The starting design is an antibody Fv directed at a DUF2573 domain-containing protein from Paenibacillus. All structures and binding effects here are computed; none are measured.

Target: MTDNLSASFDALLEKYADLLTGHTDTATVEKVKMWALYNHMHKTMPNLTRHWNNANPEGKAAVRALFEEIKQMNEAHRANEGDEQ

Starting design: VH: QVQLVQSGGEVKKPGASVKVSCKASGYDIDKHVTSWVRQAPGQGLEWMGWIRDGWMMEKYAQKVQGRVSMTIDTHTSTANMELRSLRSDDTAVYYCAKIPEELLDGDDDNDMFVWGQGTTVTVSS VL: DVVMTQSPLSLPVTLGQPASISCRSSQSLLLDDGDIFLSWFQQRPGQSPRRLIYKGSNRDSGVPDRFSGSGSGTDFTLKISRVEAEDVGVYYCMQSLDLLFTFGGGTKVEIK

In silico complex, binder last:
Amino acid sequence: MTDNLSASFDALLEKYADLLTGHTDTATVEKVKMWALYNHMHKTMPNLTRHWNNANPEGKAAVRALFEEIKQMNEAHRANEGDEQ
Amino acid sequence: QVQLVQSGGEVKKPGASVKVSCKASGYDIDKHVTSWVRQAPGQGLEWMGWIRDGWMMEKYAQKVQGRVSMTIDTHTSTANMELRSLRSDDTAVYYCAKIPEELLDGDDDNDMFVWGQGTTVTVSS
Amino acid sequence: DVVMTQSPLSLPVTLGQPASISCRSSQSLLLDDGDIFLSWFQQRPGQSPRRLIYKGSNRDSGVPDRFSGSGSGTDFTLKISRVEAEDVGVYYCMQSLDLLFTFGGGTKVEIK
């Protein structure tokens, strides 16, 4: 039941992470999930993320580092895609 | 020391596209938010959007959504705004700006709000 | 969209006298932790805009202390305690509560 949806959605997330970063390891997939969810929350409910940032400066710094890491992986992946084509 | 220098004025016909460039110096453009604001002749300021390329994040004003692209070239330290399918009411001075991150995340940092000199785009038949 | 309404549209003032500009937002700009997402800008004739006030009441670097911002929630005021000739221009409030920032319509300050 929930296992069928959970498994199919996990496969979707792996594919998303693969297309975005070129990696499908569990740690990278979790980073991509956090990046995507935070991005969505910030764009749609910025006051929630602002309140969290203000209350959690170490968390804010960690999210900023995560965003930079995802950007670097995406750039590296795009360079490799050009080579593989 | 922090400075934004924009490309020169342009005259375009309706239906064409324009690309306005904004060269940043004195800071790392990829680690800051760049915004675009326009001002039609005799009118007020109108926010067009912002981009923080280091986060792969941007947002555009609804009025220009679908016609505008904002990009950052970190190699040249240049922000670009392209507006497509130009109409006569797109005639304006276009400003780029480095905006403080507290506008996005509410931090107490008093970062500088720095504007480019403006670029006049005239759309006429 | 958060709508920003300024008044007056035009404000002729006598040199050395106070000026007051009002800005109203269509929804509260006050976050529950006390942050206020309202800025004030000045645009002198022929120049790029300049931020004067951020978070409702904080003066930006290099802004003279004759400028002050006040208000909370939906009603905000920019005051110039003694208008100088260099203060001629158009003043804008701006909300940053949602990530689609919007400006007020502007208030033109002139010396009469």

Numbering is sequential along each chain. Binder residues carry VH or VL, and all others are the target's.

The Fv sits against a helical surface rich in basic residues. In CDR-H2, VH W55, M56 and M57 cover a patch that includes W35, N39 and F67. Acidic CDR-H3 residues pair with K60 and R64, while backbone groups of CDR-H3 and CDR-L3 hydrogen-bond to R50. Each variant is compared with the parent sequence, the best design up to that point.

## Variant 1

The binder bearing VH L104->S, VL L31->F and VL F37->Y is predicted to stick less well than the parent sequence. The original residues hydrogen-bond through the backbone to H42 and R50 (VH L104), lie against N47 (VL L31) and rest on R50 (VL F37). The variant has no reliable placement, so the cause is unclear.

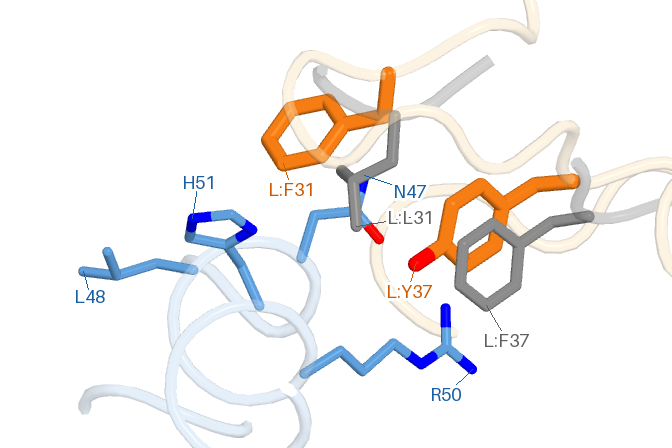
VL L31->F and F37->Y near N47, R50 and H51, with old side chains gray, new ones orange and target residues blue. The close-ups each come from a single predicted structure, whose polar contacts are dashed; the text counts only contacts that most of the models share.

## Variant 2

Against the parent sequence, VH G54->L with VH W55->Q is predicted to give a far better binder. Leucine fits against R64, F67 and E68, where glycine made only glancing contact. Glutamine gives up tryptophan's contact with R64, keeps F67 and adds hydrogen bonds to N39. VH K31 gains a backbone bond to R64, although VH D105 loses its salt bridge there. Fuller packing and amide pairing plausibly both help, and both mutations are kept.

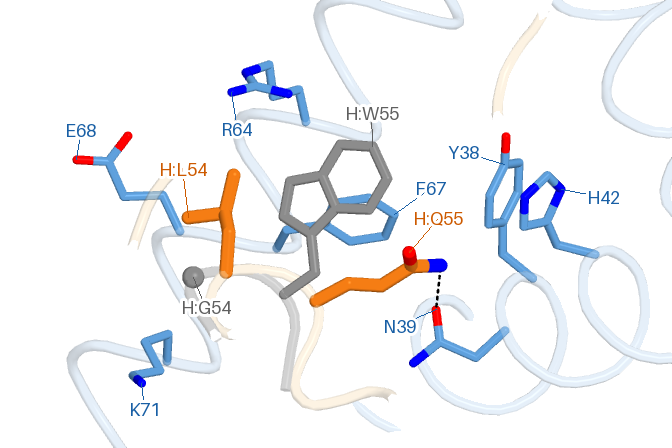
VH G54->L and W55->Q beside N39, R64, F67 and E68.

## Variant 3

Introduce VH L104->H and VL D32->T and you get a large decline in predicted binding. VH 104 loses its backbone bonds to H42 and R50 and lies against R64, which VH K31 and L54 no longer engage. VL 32 has no lasting contact either way, so the rearrangement around histidine is the likelier cause.

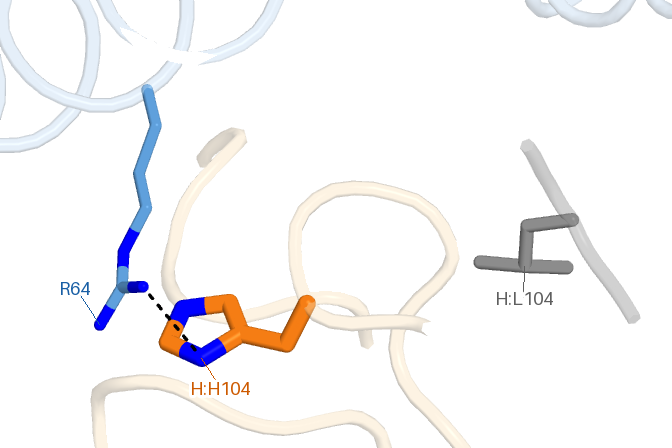
VH L104->H beside R64, with the old binder laid onto the new pose.

## Variant 4

With VH Q55->R, VL L31->F and VL L97->Y, the binder is expected to hold less well than the parent sequence. VL F31 extends to R50 and H51, and VL Y97 adds a hydrogen bond to N47. Arginine keeps the backbone bond to N39 but loses glutamine's other contacts with it, and CDR-H3 drops bonds to H42 and N53. These losses may outweigh the gains.

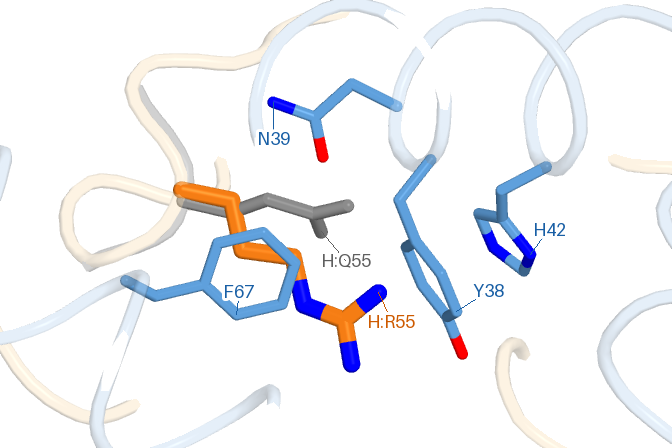
VH Q55->R among Y38, N39, H42 and F67.

## Variant 5

VH E101->D, VH L103->F and VL S96->T are predicted to leave a poorer binder. The shorter aspartate loses the salt bridge to R64. Phenylalanine spreads across Y38, H42, T49, R50 and N53, but neither it nor threonine retains its predecessor's backbone bond to R50. The extra surface apparently does not replace those polar links.

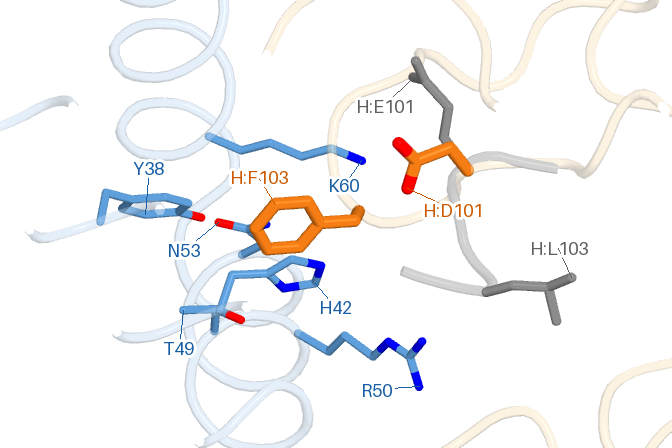
VH L103->F and E101->D near Y38, H42, R50 and K60, with the old binder laid onto the new pose.

## Variant 6

Combine VH Q55->K, VL L31->F and VL L97->Y and predicted binding falls sharply, with no dependable pose. Only VH 55 differs from variant 4, so lysine appears to suit it even less than arginine. A positive charge may be a poor substitute for the amide that pairs with N39.

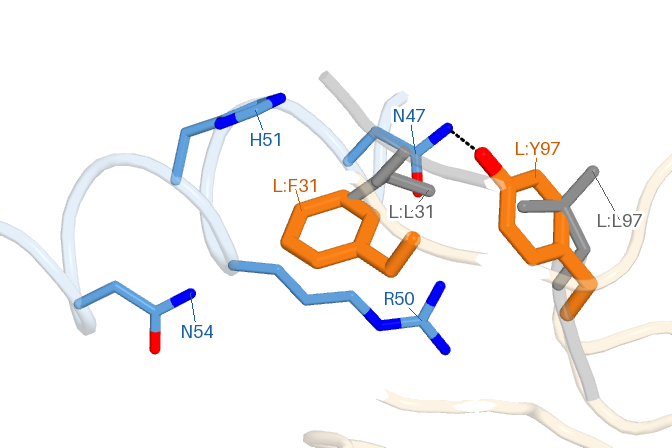
VL L31->F and L97->Y near N47, R50, H51 and N54.

## Variant 7

The binder carrying VH L54->G, VH Q55->R and VL L97->F sticks less well than the parent sequence in the prediction. Glycine surrenders leucine's packing, while arginine loses the bonds to N39 and brings its charge close to R64. Both plausibly hurt, obscuring any effect of VL F97's added contact with N47.

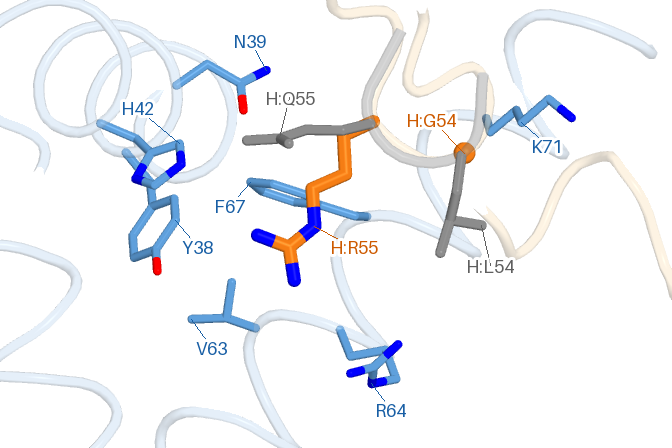
VH Q55->R and L54->G near N39, R64, F67 and K71.

## Variant 8

Against the parent sequence, VH K31->T with VL L99->I is expected to make a much poorer binder. VH K31 had a backbone bond to R64, and VL L99 rested on H42 and P46. Both replacements branch next to the backbone and might disturb their loops, but the pose is too uncertain to tell.

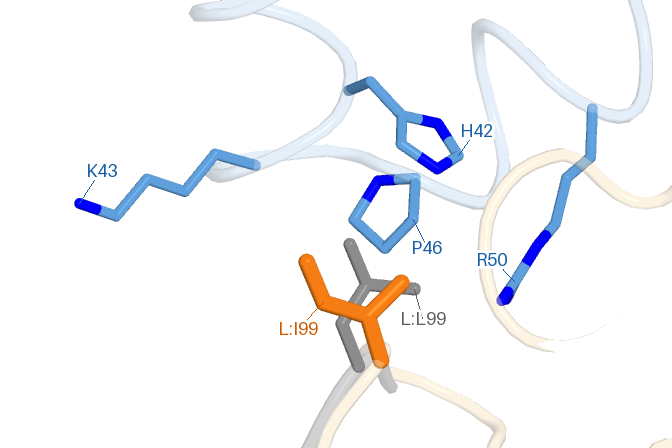
VL L99->I beside H42, K43, P46 and R50.

## Variant 9

Introduce VH M56->F, VH L103->H and VH D107->S and the result is a steep drop in computed binding. VH M56 had nestled against W35, K71 and N74, VH L103 had a backbone bond to R50, and VH D107 only grazed N54. No trustworthy pose emerges to separate their effects.

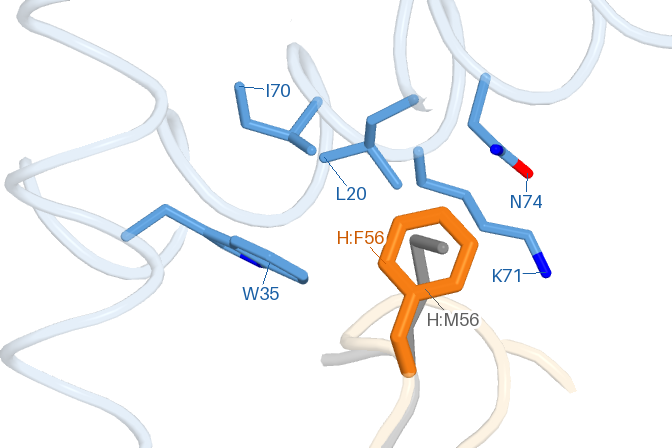
VH M56->F near W35, K71 and N74, with the variant laid onto the earlier design's pose.

## Variant 10

With VH L103->I, VH D107->Y and VL D32->N, the binder is predicted to stick about as well as the parent sequence. Isoleucine preserves the backbone bond to R50, tyrosine adds packing and a backbone bond to N54, and VL 32 still has no stable contact. The mutations seem tolerated but are not kept.

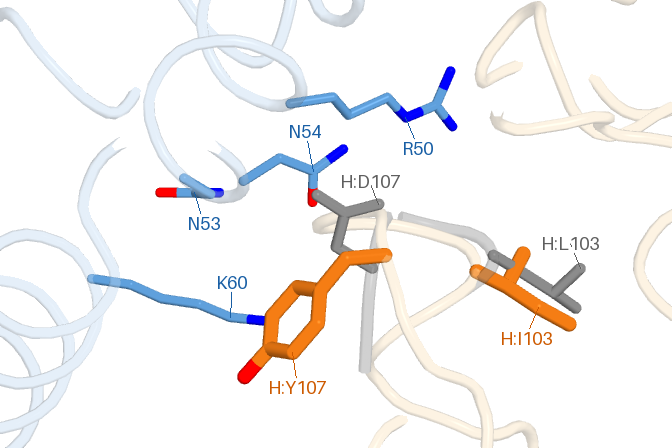
VH D107->Y and L103->I near R50, N53, N54 and K60.

## Variant 11

VH Q55->R and VH E101->L are predicted to leave a far poorer binder, with no credible pose. They remove the amide that engages N39 and the carboxylate that pairs with R64. Making the binder more positive probably works against it on this basic surface.

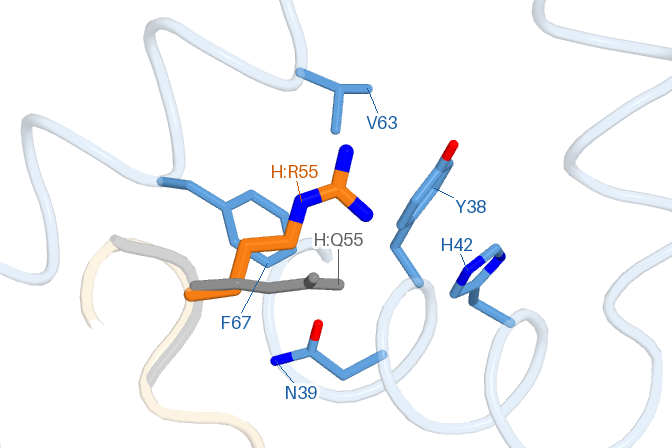
VH Q55->R near Y38, N39, H42 and F67.

## Variant 12

Make VL D33->G, VL L97->F and VL L99->F together and predicted binding improves. Glycine gives up a contact with H51. VL F97 keeps the backbone bond to R50 and adds packing on N47, while VL F99 covers K43 as well as H42 and P46. VH D105 also gains a hydrogen bond to H42. Broader aromatic coverage may explain the gain, though no mutation is isolated. All three carry forward.

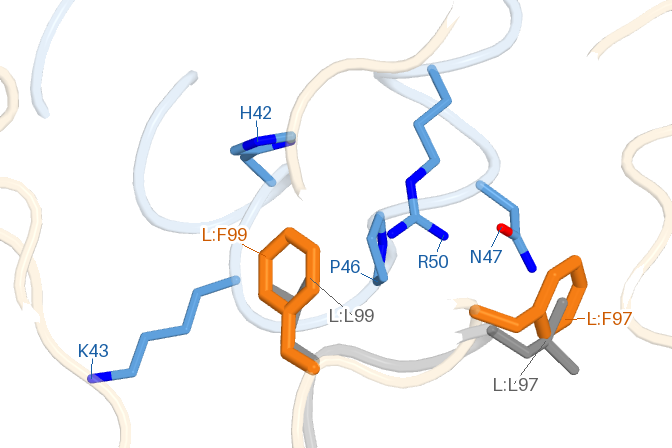
VL L99->F and L97->F against H42, K43, P46, N47 and R50.

## Variant 13

The binder bearing VH K59->Y and VH D107->W is expected to stick better than the parent sequence. Tyrosine lies against K43, which lysine only brushed, and removes a positive charge from its vicinity. Tryptophan loses the backbone bond to K60 seen in this parent sequence and merely skims N54. Elsewhere, VH M57 regains N39 and VL F99 reaches R50. The contacts make tyrosine the likelier contributor, and both mutations stay.

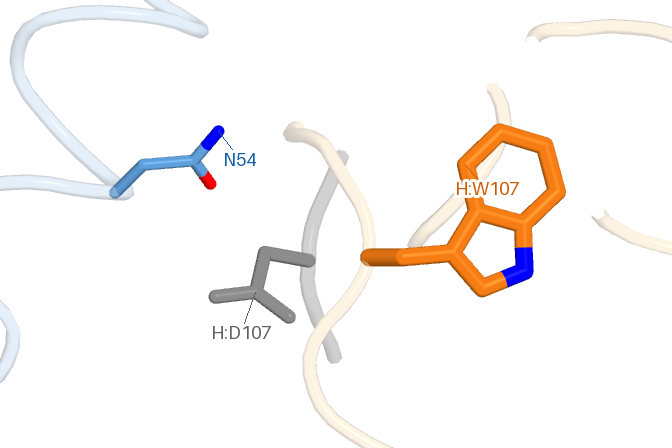
VH D107->W beside N54.

## Variant 14

Against the parent sequence, VH M56->F with VL F97->Y is predicted to give a poorer binder. VH F56 meets W35, K71 and N74 just as methionine did, and VL Y97 adds a hydrogen bond to N47 while keeping the earlier contacts. The contacts do not explain the decline.

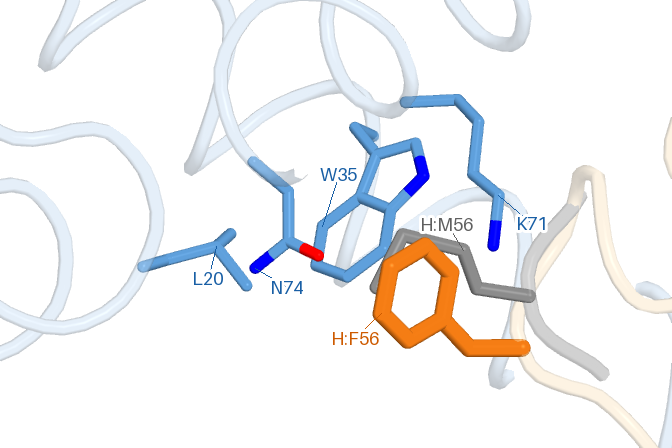
VH M56->F among L20, W35, K71 and N74.

## Variant 15

Introduce VH L104->F, VH D108->N and VL D35->N and you get a large decline in modelled binding. Phenylalanine retains the backbone bond to H42 but loses the one to R50. The aspartates only grazed K60 and N54, respectively, yet neutralizing them may weaken longer-range attraction to the basic target.

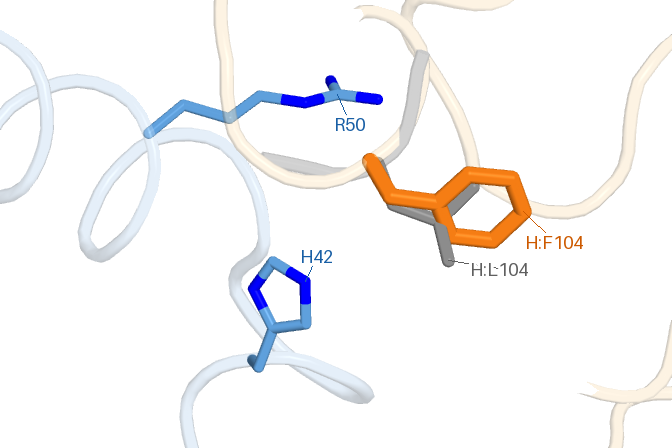
VH L104->F beside H42 and R50.

## What the target favors

Variant 13 is the best design overall, with a confidently modelled interface and far better predicted binding than the start. It carries VH G54->L, W55->Q, K59->Y and D107->W, plus VL D33->G, L97->F and L99->F.

Final design: VH: QVQLVQSGGEVKKPGASVKVSCKASGYDIDKHVTSWVRQAPGQGLEWMGWIRDLQMMEYYAQKVQGRVSMTIDTHTSTANMELRSLRSDDTAVYYCAKIPEELLDGWDDNDMFVWGQGTTVTVSS VL: DVVMTQSPLSLPVTLGQPASISCRSSQSLLLDGGDIFLSWFQQRPGQSPRRLIYKGSNRDSGVPDRFSGSGSGTDFTLKISRVEAEDVGVYYCMQSFDFLFTFGGGTKVEIK

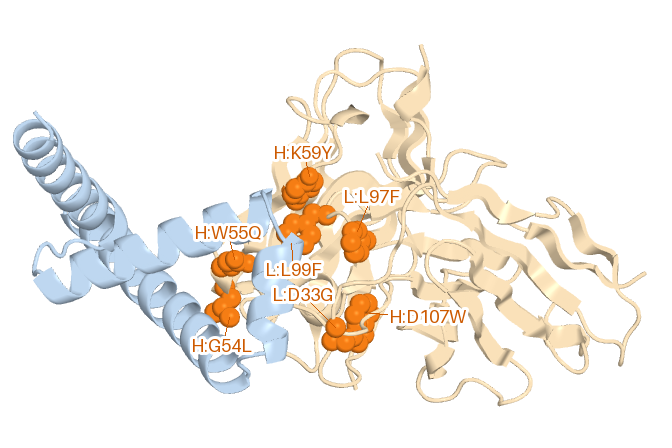
The final complex, with the target pale blue, the binder pale orange and side chains that differ from the start as orange spheres.

Every mutation was tried in combination, so preferences at single positions are inferences. In CDR-H2, the predictions favor leucine at VH 54 against R64, F67 and E68, a neutral amide at VH 55 for N39, methionine at VH 56 against W35, and tyrosine at VH 59 on K43. In CDR-L3, they favor phenylalanines at VL 97 and 99 over the stretch from H42 to R50.

They also favor preserving the backbone bonds to R50 from VH 103, VH 104, VL 96 and VL 97, with an aliphatic residue at VH 103 and leucine at VH 104. The salt bridges from VH E101 to R64 and VH D53 to K71 remain in the best design, while VH 107 appears more permissive.

The predictions argue against a positive charge at VH 55, against replacing VH L104 or E101, and against adding aromatic contact at the expense of the bonds to R50.